# Side-chain swaps in a minibinder for a FeoA-like domain

The target was a ferrous iron transporter FeoA-like domain-containing protein from Actinomycetes: MGSSAVVSRLCADADPSAARRFFDLGFAPGAEVVAVRRAPMRGPVVVRVAGYEIALRRRQADCIKVIAAG

The starting design was a 91-residue minibinder: SGSDELKSILRRIELLDGGIEHESNLDPVYKYIEQDDPNAIYIILPMKDRKTAERIARKNRKEIIEALKKIFPDDKVDLEAVGNDLIIAIQ

This is the structural model for those sequences.
């Protein structure tokens, strides 16, 4: 069972263009994000959002603020 | 919205592959990402097989990139076949 979270906000103040990019990719506030797989150590993370899978580096994931689902 | 347009584009790509969901082999994808641009974000689209991913990345490249650039006009958009996946890179 993969861990899931809900997007609470994006890094719109710190990096508005990254926030817009993630929003258009489906990381809108309220969207469910499910971790599909993590590469070993500091490698990329694959998550499922909006019905498709996205790979991003952990540094990039800092833009996506989440809260645990339930 | 941009997310709705993206969903529509991805569905059209799935139809080029026959409209059936497939499973990714993520090991080659991780290797590709580690050697690529550190600022890129990737959409992973599993295809039927490697030949199908390569064919779409070559034959439908212009059409797909043009559609994606409407959603991401300020970003670099690229399309590659990696393993059996079609990979969309956005940065």
């Amino acid at each position: 069972m993969g861990s899931s979270a809900v997007v609470s906000r994006l890094c719109a103040d710190a990096d508005p263009s990254a926030a817009r990019r993630f929003f258009d990719l489906g990381f809108a506030p309220g969207a469910e994000v499910v971790a599909v797989r993590r590469a070993p150590m500091r490698g990329p993370v694959v998550v499922r959002v909006a019905g498709y899978e996205i790979a991003l580096r952990r540094r990039q994931a800092d833009c996506i603020k989440v809260i645990a689902a339930g | 919205s941009g997310s709705d347009e993206l969903k529509s584009i991805l569905r059209r790509i799935e139809l080029l592959d026959g409209g059936i969901e497939h499973e990714s082999n993520l090991d080659p994808v991780y290797k590709y990402i580690e050697q690529d641009d550190p600022n890129a974000i990737y959409i992973i689209l599993p295809m039927k097989d490697r030949k199908t991913a390569e064919r779409i990345a070559r034959k439908n490249r212009k059409e797909i990139i043009e559609a994606l650039k409407k959603i991401f006009p300020d970003d670099k958009v690229d399309l590659e076949a990696v393993g059996n996946d079609l990979i969309i890179a956005i940065q």

Every structure and binding effect described here was computed, and none was measured.

The site combined a helical patch on the target (Arg21, Phe22, Asp24 and Leu25), a face formed by its strands (including Arg37, Pro44, Val46 and Tyr52 to Ala55), and nearby Arg57 and Gln60. The starting binder paired its first strand with the target's Glu53 and Ala55 through backbone hydrogen bonds. Its first helix lay against Leu25 and Tyr52, its second covered Arg37 and Val46, and the loop that followed reached Arg57 and Gln60.

In each round, a script made one or more swaps in the template, meaning the best design so far. A variant replaced the template only if it was predicted to bind better.

## Round 1: Position 71

With p.Ile71Arg, the binder's predicted hold on the target loosened. Ile71, in the binder's third helix, had packed against the target's Asp24. Arginine might seem a natural partner for aspartate, but it formed a hydrogen bond to the backbone of Asp24 rather than a salt bridge.

The binder's Ser3 lost its own backbone bond to Asp24, while Tyr42 and Ile90 lost their packing on the target. The new bond apparently did not repay those losses.

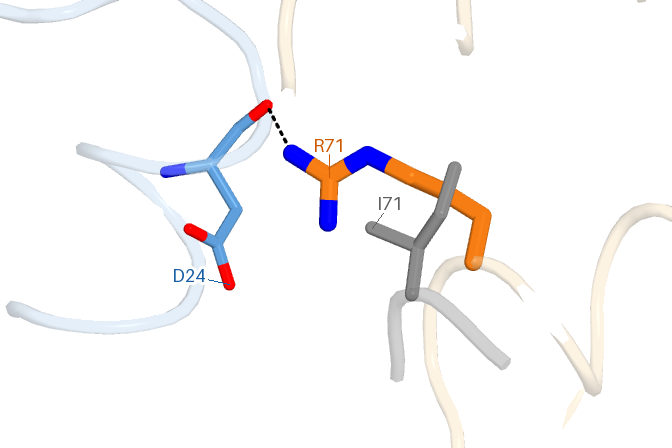
The p.Ile71Arg swap beside the target's Asp24, with the old side chain in gray, the new one in orange and target residues in blue. In every panel, a dashed line is a polar contact in that particular model; only those that persist from model to model count as bonds in the text.

## Round 2: Position 43

Predicted binding deteriorated after p.Ile43Met. Ile43, on the binder's first strand, had packed against the target's Leu25. Methionine kept that contact and also reached Tyr52, but the neighboring binder residue Tyr42 came off the target's Ala55.

Isoleucine branches close to the backbone and suits strands, whereas methionine is longer and more flexible. That support may have mattered more than extra reach.

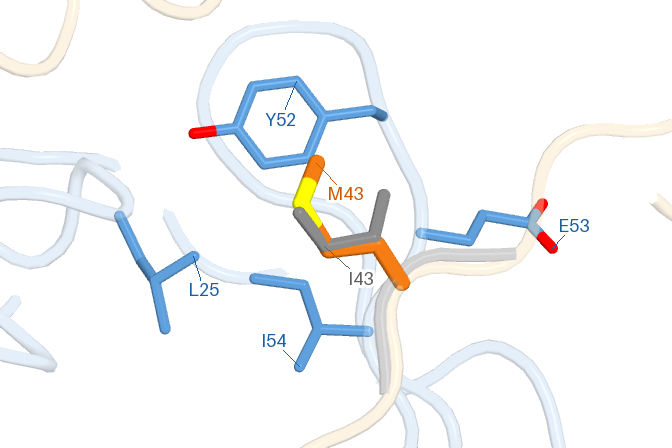
The p.Ile43Met swap with the target's Leu25, Tyr52, Glu53 and Ile54.

## Round 3: Position 44

Incorporating p.Ile44His was predicted to reduce affinity sharply. On the same binder strand, Ile44 had packed on the target's Val46 and Ala55 and made a backbone bond to Glu53. Histidine kept the bond and the Val46 contact, but leaned on Glu53 in place of Ala55.

The binder also lost contacts from Asn39 to Gln60, Tyr42 to Ala55 and Asp75 to Arg21, although the last pair kept its salt bridge. A flat, polar ring was probably a poor fit for this nonpolar spot.

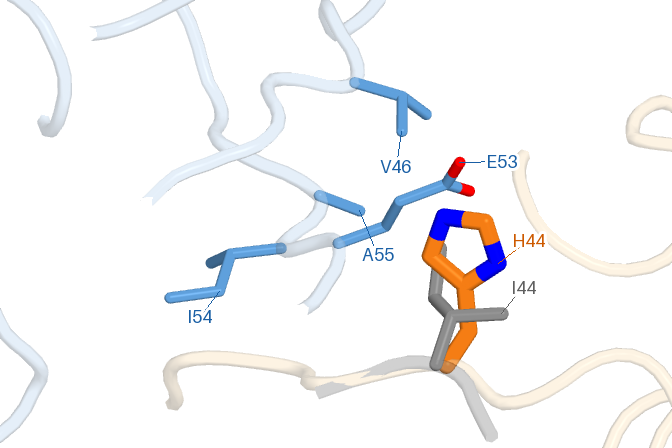
The p.Ile44His swap with the target's Val46, Glu53, Ile54 and Ala55.

## Round 4: Positions 6, 72 and 74

The p.Leu6Ala/p.Phe72Leu/p.Asp74Ser variant was expected to bind less tightly than the template. In the binder's first helix, Leu6 had packed on the target's Leu25 and Tyr52, whereas alanine only grazed Tyr52. In a binder loop, Phe72 had covered Arg21, Asp24 and Leu25, but leucine reached only Leu25. Serine at 74 gave up a salt bridge to the target's Arg20.

The binder's Ile43 also lost Leu25. Thinner coverage of the helical patch was a plausible cause, though no single swap could be blamed.

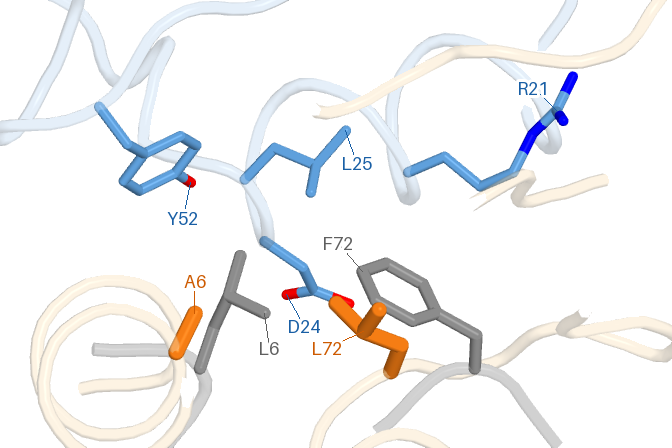
The p.Phe72Leu and p.Leu6Ala swaps with the target's Arg21, Asp24, Leu25 and Tyr52.

## Round 5: Positions 33, 75 and 79

With p.Ile33Pro/p.Asp75Ser/p.Leu79Ile, the modelled grip on the target weakened. Ile33, in the binder's second helix, had packed on the target's Pro44 and Arg57 and bonded to Arg57 through its backbone. Proline made no lasting contact. Serine at loop position 75 lost the salt bridge to Arg21, and position 79, on the second strand, had no stable target contact either way.

The binder's Leu26 and Tyr30 lost packing too, which would fit proline disturbing their shared helix. The missing charge could also have contributed.

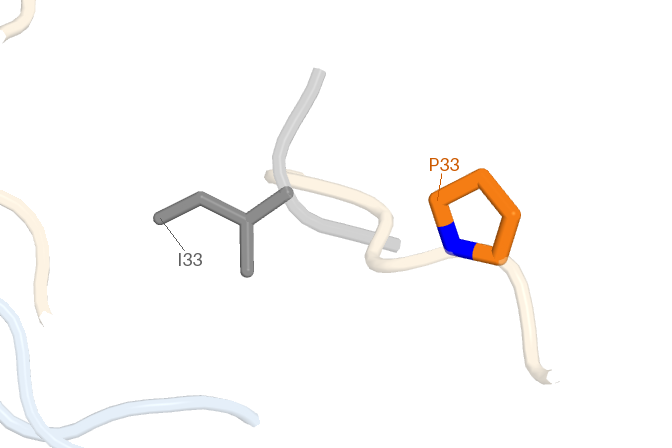
The p.Ile33Pro swap, with the old binder laid onto the new pose and no target residue near enough to draw.

## Round 6: Positions 24, 37 and 90

Computed binding deteriorated greatly after p.Ser24Asn/p.Asp37Gly/p.Ile90Ser. Among the binder's loop residues, Asn24 gained a hydrogen bond to the target's Glu53, which serine had only brushed, and Gly37 kept the backbone bond to Arg57. On the third strand, Ser90 traded isoleucine's packing on Arg21 for a backbone bond.

The loop's bonding to Arg57 also shifted from Pro38 to Asp36. These modest changes did not explain so large a drop, though glycine may have loosened the loop and serine removed nonpolar bulk.

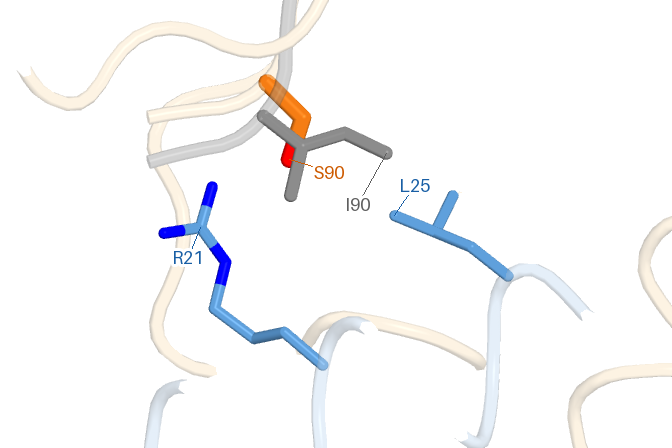
The p.Ile90Ser swap with the target's Arg21 and Leu25.

## Round 7: Position 30

Incorporating p.Tyr30Phe was predicted to boost affinity. Tyr30, in the binder's second helix, had packed on the target's Arg37, Ala39, Pro44 and Val46, with a hydrogen bond to the Arg37 backbone. Phenylalanine gave up the bond, kept the packing and added Arg38. The binder's Ile43 also gained contact with the target's Ile54.

A buried hydroxyl must shed water and find a well-placed partner, so removing it may have let the ring settle more comfortably. This variant became the template.

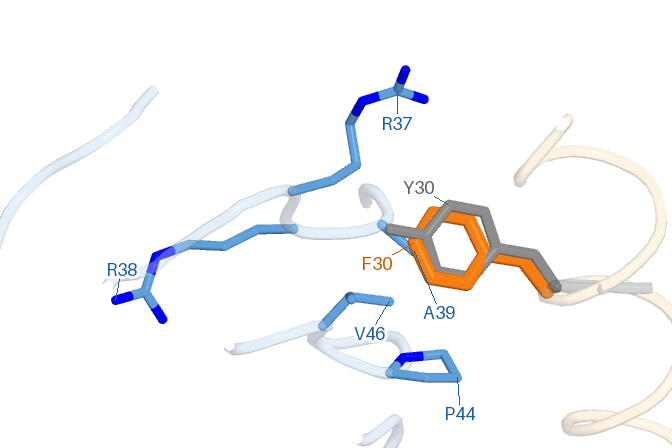
The p.Tyr30Phe swap with the target's Arg37, Arg38, Ala39, Pro44 and Val46.

## Round 8: Positions 26, 39 and 41

The p.Leu26Tyr/p.Asn39Asp/p.Ile41Val variant was expected to bind more tightly than the template. In the binder's second helix, Leu26 had packed on the target's Arg37 and Val46. Tyrosine extended that to Val36 and Glu53, and hydrogen-bonded to Glu53. Asp39 kept the loop's backbone bond to Gln60, while Val41 on the first strand retained Phe22 but gave up Arg21 and Leu25.

The binder's Asp27 lost its salt bridge to Arg37. Tyrosine's broader footprint offered the most visible explanation for the gain, but the swaps were not tested separately. All three were carried into the new template.

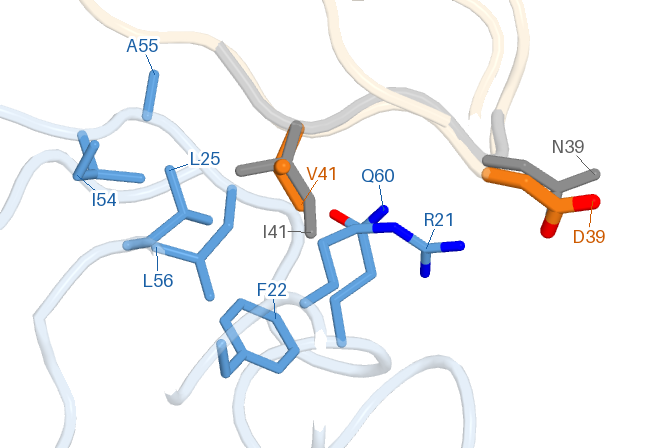
The p.Ile41Val and p.Asn39Asp swaps with target residues including Arg21, Phe22, Leu25 and Gln60.

## Round 9: Positions 30, 41 and 75

With p.Phe30Tyr/p.Val41Leu/p.Asp75Ser, the predicted hold loosened considerably. The restored tyrosine lost the target's Arg38 and Val46 without regaining its old hydrogen bond, and the binder's Tyr26 slipped off Val36. Leu41 reached beyond Phe22 to Arg21, Leu25 and Gln60, while Ser75 again forfeited the Arg21 salt bridge.

The result agreed with round 7's preference for phenylalanine, although any of the swaps could have contributed. Wider contact at 41 was not enough to compensate.

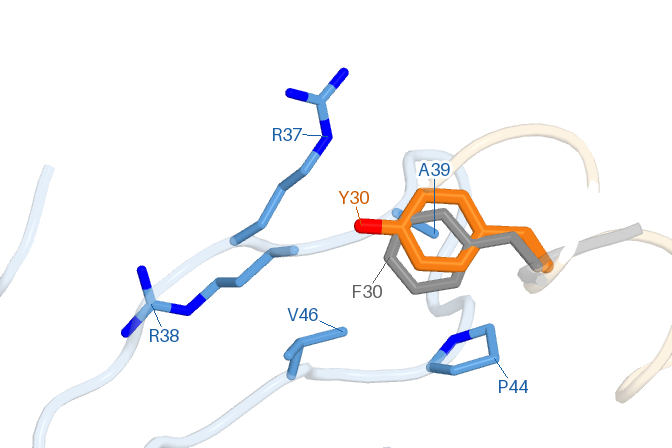
The p.Phe30Tyr swap with the target's Arg37, Arg38, Ala39, Pro44 and Val46.

## Round 10: Positions 2, 10 and 38

Modelled binding declined after p.Gly2His/p.Leu10Tyr/p.Pro38Trp. In the binder's first helix, His2 packed on the target's Asp24, which glycine had scarcely met, but Tyr10 lost leucine's contact with Tyr52. In the loop, Trp38 kept proline's backbone bond to Arg57 and dropped the one to Gln60.

The binder's Asp37 also let go of Arg57. New contacts from Ser1 and Lys7 apparently could not offset the lost leucine packing and a loop deprived of proline's stiffness.

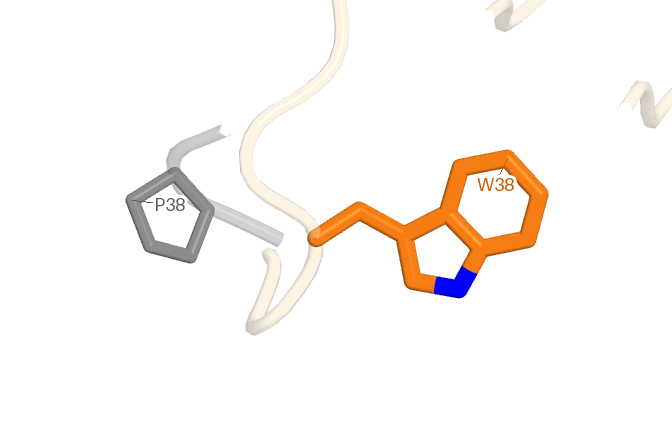
The p.Pro38Trp swap, with the old binder laid onto the new pose and no target residue within drawing range.

## Round 11: Position 40

Incorporating p.Ala40Leu was predicted to lower affinity. Both residues bonded to the target's Arg57 and Gln60 through the binder's loop backbone, and the larger side chain added no packing of its own.

Elsewhere, the binder's Val41 gained contact with Leu56 and its Gln91 bonded to Arg21. The contacts therefore did not account for the decline, though leucine may have crowded the loop.

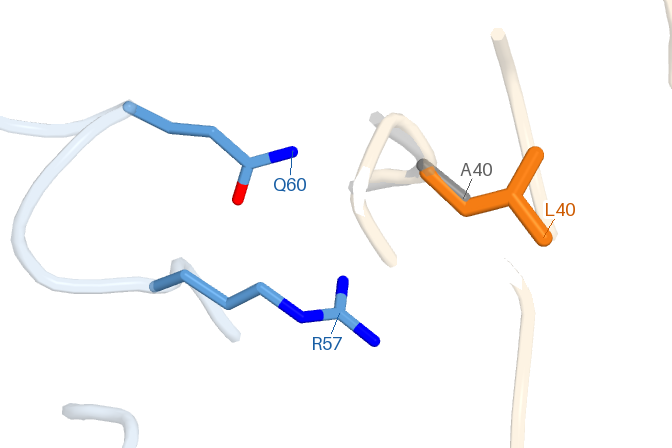
The p.Ala40Leu swap with the target's Arg57 and Gln60.

## Round 12: Position 43

On its own, p.Ile43Arg was expected to bind less tightly than the template. Ile43 had by now packed on the target's Leu25 and Ile54. Arginine kept Ile54 and reached Tyr52, but replaced the Leu25 packing with a hydrogen bond to that residue's backbone.

The binder's Glu14 and Leu45 gained contact with Tyr52, while Leu6 lost it and Ser3 lost its bond to Asp24. As with methionine, a longer side chain seemed to unsettle its neighbors, this time also putting a charge among nonpolar residues.

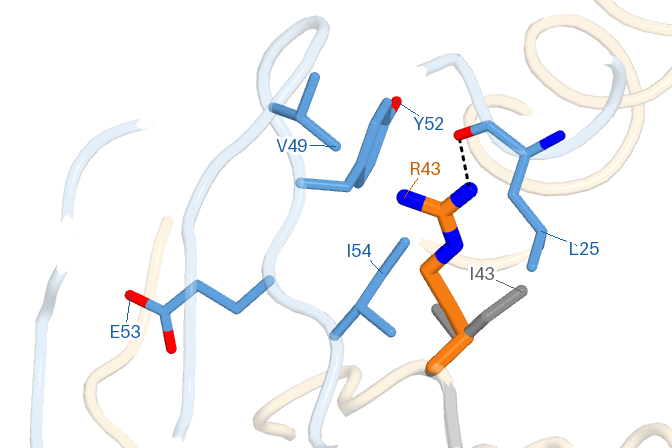
The p.Ile43Arg swap with the target's Leu25, Val49, Tyr52, Glu53 and Ile54.

## Round 13: Positions 36, 71 and 91

With p.Asp36His/p.Ile71Val/p.Gln91Ile, the computed hold became far weaker. In the template, the binder's Asp36 had made a backbone bond to the target's Arg57, while Ile71 and the terminal Gln91 only skimmed Asp24 and Arg21, respectively.

The variant could not be placed reliably on the target, so its contacts offered no explanation. Removing a negative charge near Arg57 was one possible cause.

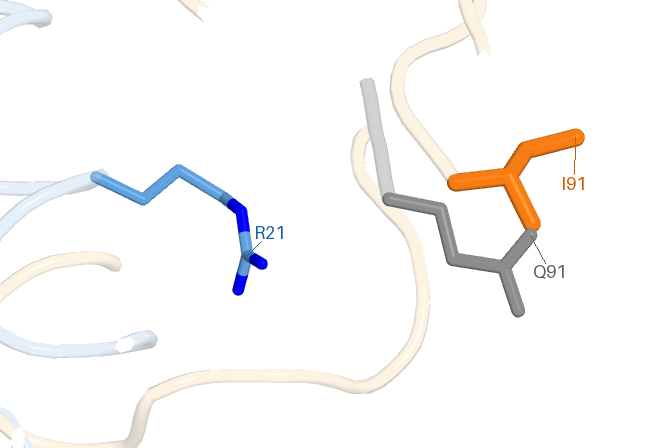
The p.Gln91Ile swap near the target's Arg21, with the variant laid onto the earlier design's pose.

## Round 14: Positions 6, 33 and 38

Predicted binding worsened after p.Leu6Met/p.Ile33Tyr/p.Pro38Leu. Met6 kept the target's Tyr52 but lost Leu25. Tyr33 retained isoleucine's contacts with Pro44 and Arg57, adding packing on Ala55 and a hydrogen bond to Gln60. Leu38 lost proline's backbone bonds to Arg57 and Gln60.

The binder's Asp37 and Ala40 also released Arg57, although Asp39 gained a further bond to Gln60. As in round 10, replacing Pro38 coincided with frayed loop contacts, but its effect was not isolated.

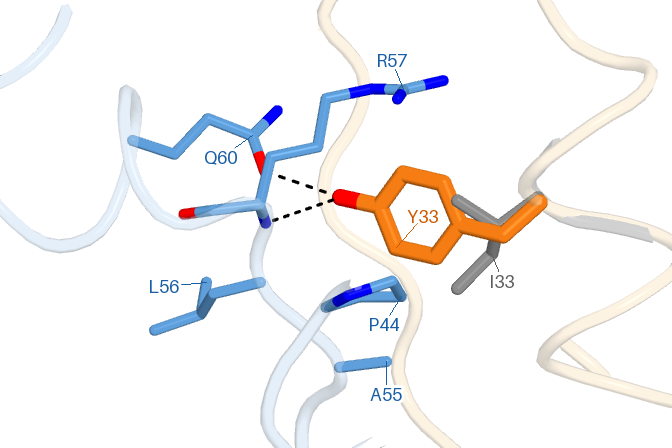
The p.Ile33Tyr swap with the target's Pro44, Ala55, Leu56, Arg57 and Gln60.

## Round 15: Positions 42, 43 and 91

Incorporating p.Tyr42Lys/p.Ile43Phe/p.Gln91Phe was predicted to cut affinity steeply. Lys42 preserved the strand's backbone bond to the target's Ala55 but lost tyrosine's packing there. Phe43 added Tyr52 to its Leu25 and Ile54 contacts, and Phe91 gained a backbone bond to Arg21.

Despite some new packing elsewhere, the binder lost contacts from Ser3 to Asp24, Leu6 to Leu25 and Tyr26 to Glu53. Bulk at 43 may again have displaced neighbors, and lysine may have been unwelcome near the target's Arg57.

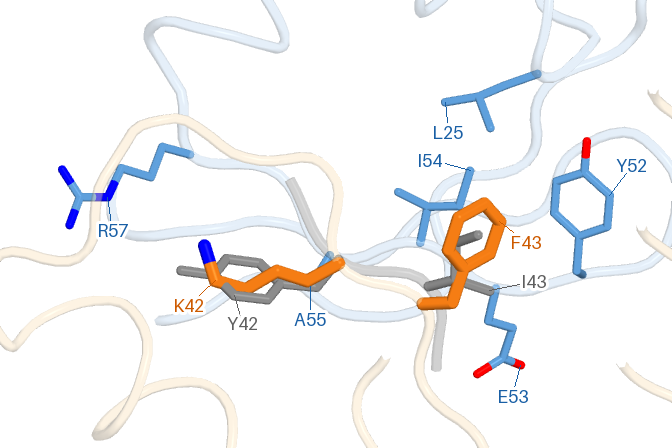
The p.Ile43Phe and p.Tyr42Lys swaps with target residues including Leu25, Tyr52, Ile54, Ala55 and Arg57.

## Round 16: Position 44

Taken alone, p.Ile44Leu was expected to bind about as tightly as the template. Leucine reproduced the packing on the target's Val46 and Ala55 and the backbone bond to Glu53, while the binder's Glu34 picked up contact with Pro44.

Set beside histidine in round 3, this suggested that the position needed an aliphatic side chain but tolerated different branching. The template kept Ile44.

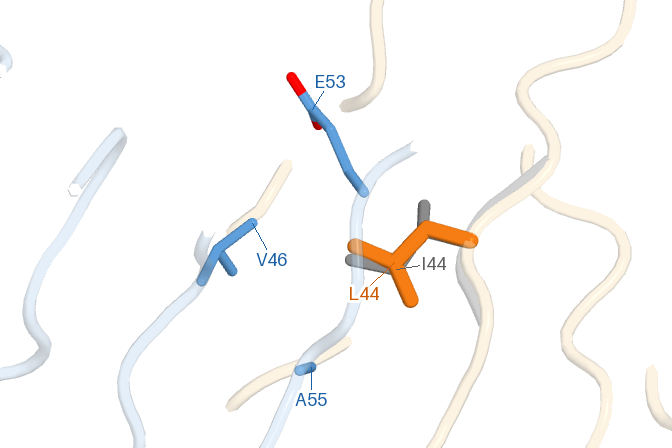
The p.Ile44Leu swap with the target's Val46, Glu53 and Ala55.

## The final design

The best design came from round 8 and carried p.Leu26Tyr/p.Tyr30Phe/p.Asn39Asp/p.Ile41Val. It was predicted to bind far better than the start, with a confidently modelled interface.

Its sequence was: SGSDELKSILRRIELLDGGIEHESNYDPVFKYIEQDDPDAVYIILPMKDRKTAERIARKNRKEIIEALKKIFPDDKVDLEAVGNDLIIAIQ

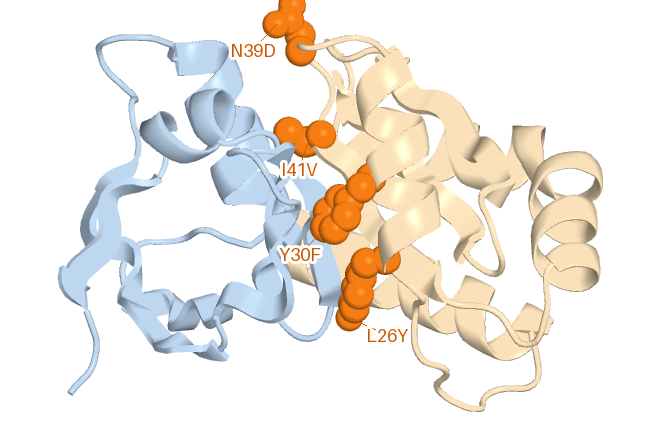
The whole final complex, with the target in pale blue, the binder in pale orange and side chains that differ from the start as orange spheres.

## What this target wants

The predictions favored a binder strand paired with the target's Glu53 and Ala55, carrying isoleucine at 43 against Leu25 and Ile54, and isoleucine or leucine at 44 against Val46 and Ala55. On the second helix, they favored phenylalanine at 30 over the target's Arg37 to Ala39, Pro44 and Val46.

Other preferences rested on grouped swaps and were less certain. These included the binder's Tyr26 reaching Glu53, Ile33 on Pro44, Tyr42 on Ala55, and Asp39 and Val41 at the strand's entrance. The predictions also leaned toward keeping the binder's Leu6, Leu10 and Phe72 around the target's Leu25 and Tyr52, with Asp75 and Ile90 against Arg21. The binder loop from 36 to 40 held Arg57 and Gln60 through its backbone, and fared best with Pro38 and a small Ala40.

The models disfavored long or bulky residues at 43, histidine at 44, leucine at 40 and arginine at 71. A new contact was often a poor trade when established packing or backbone bonds were lost around it.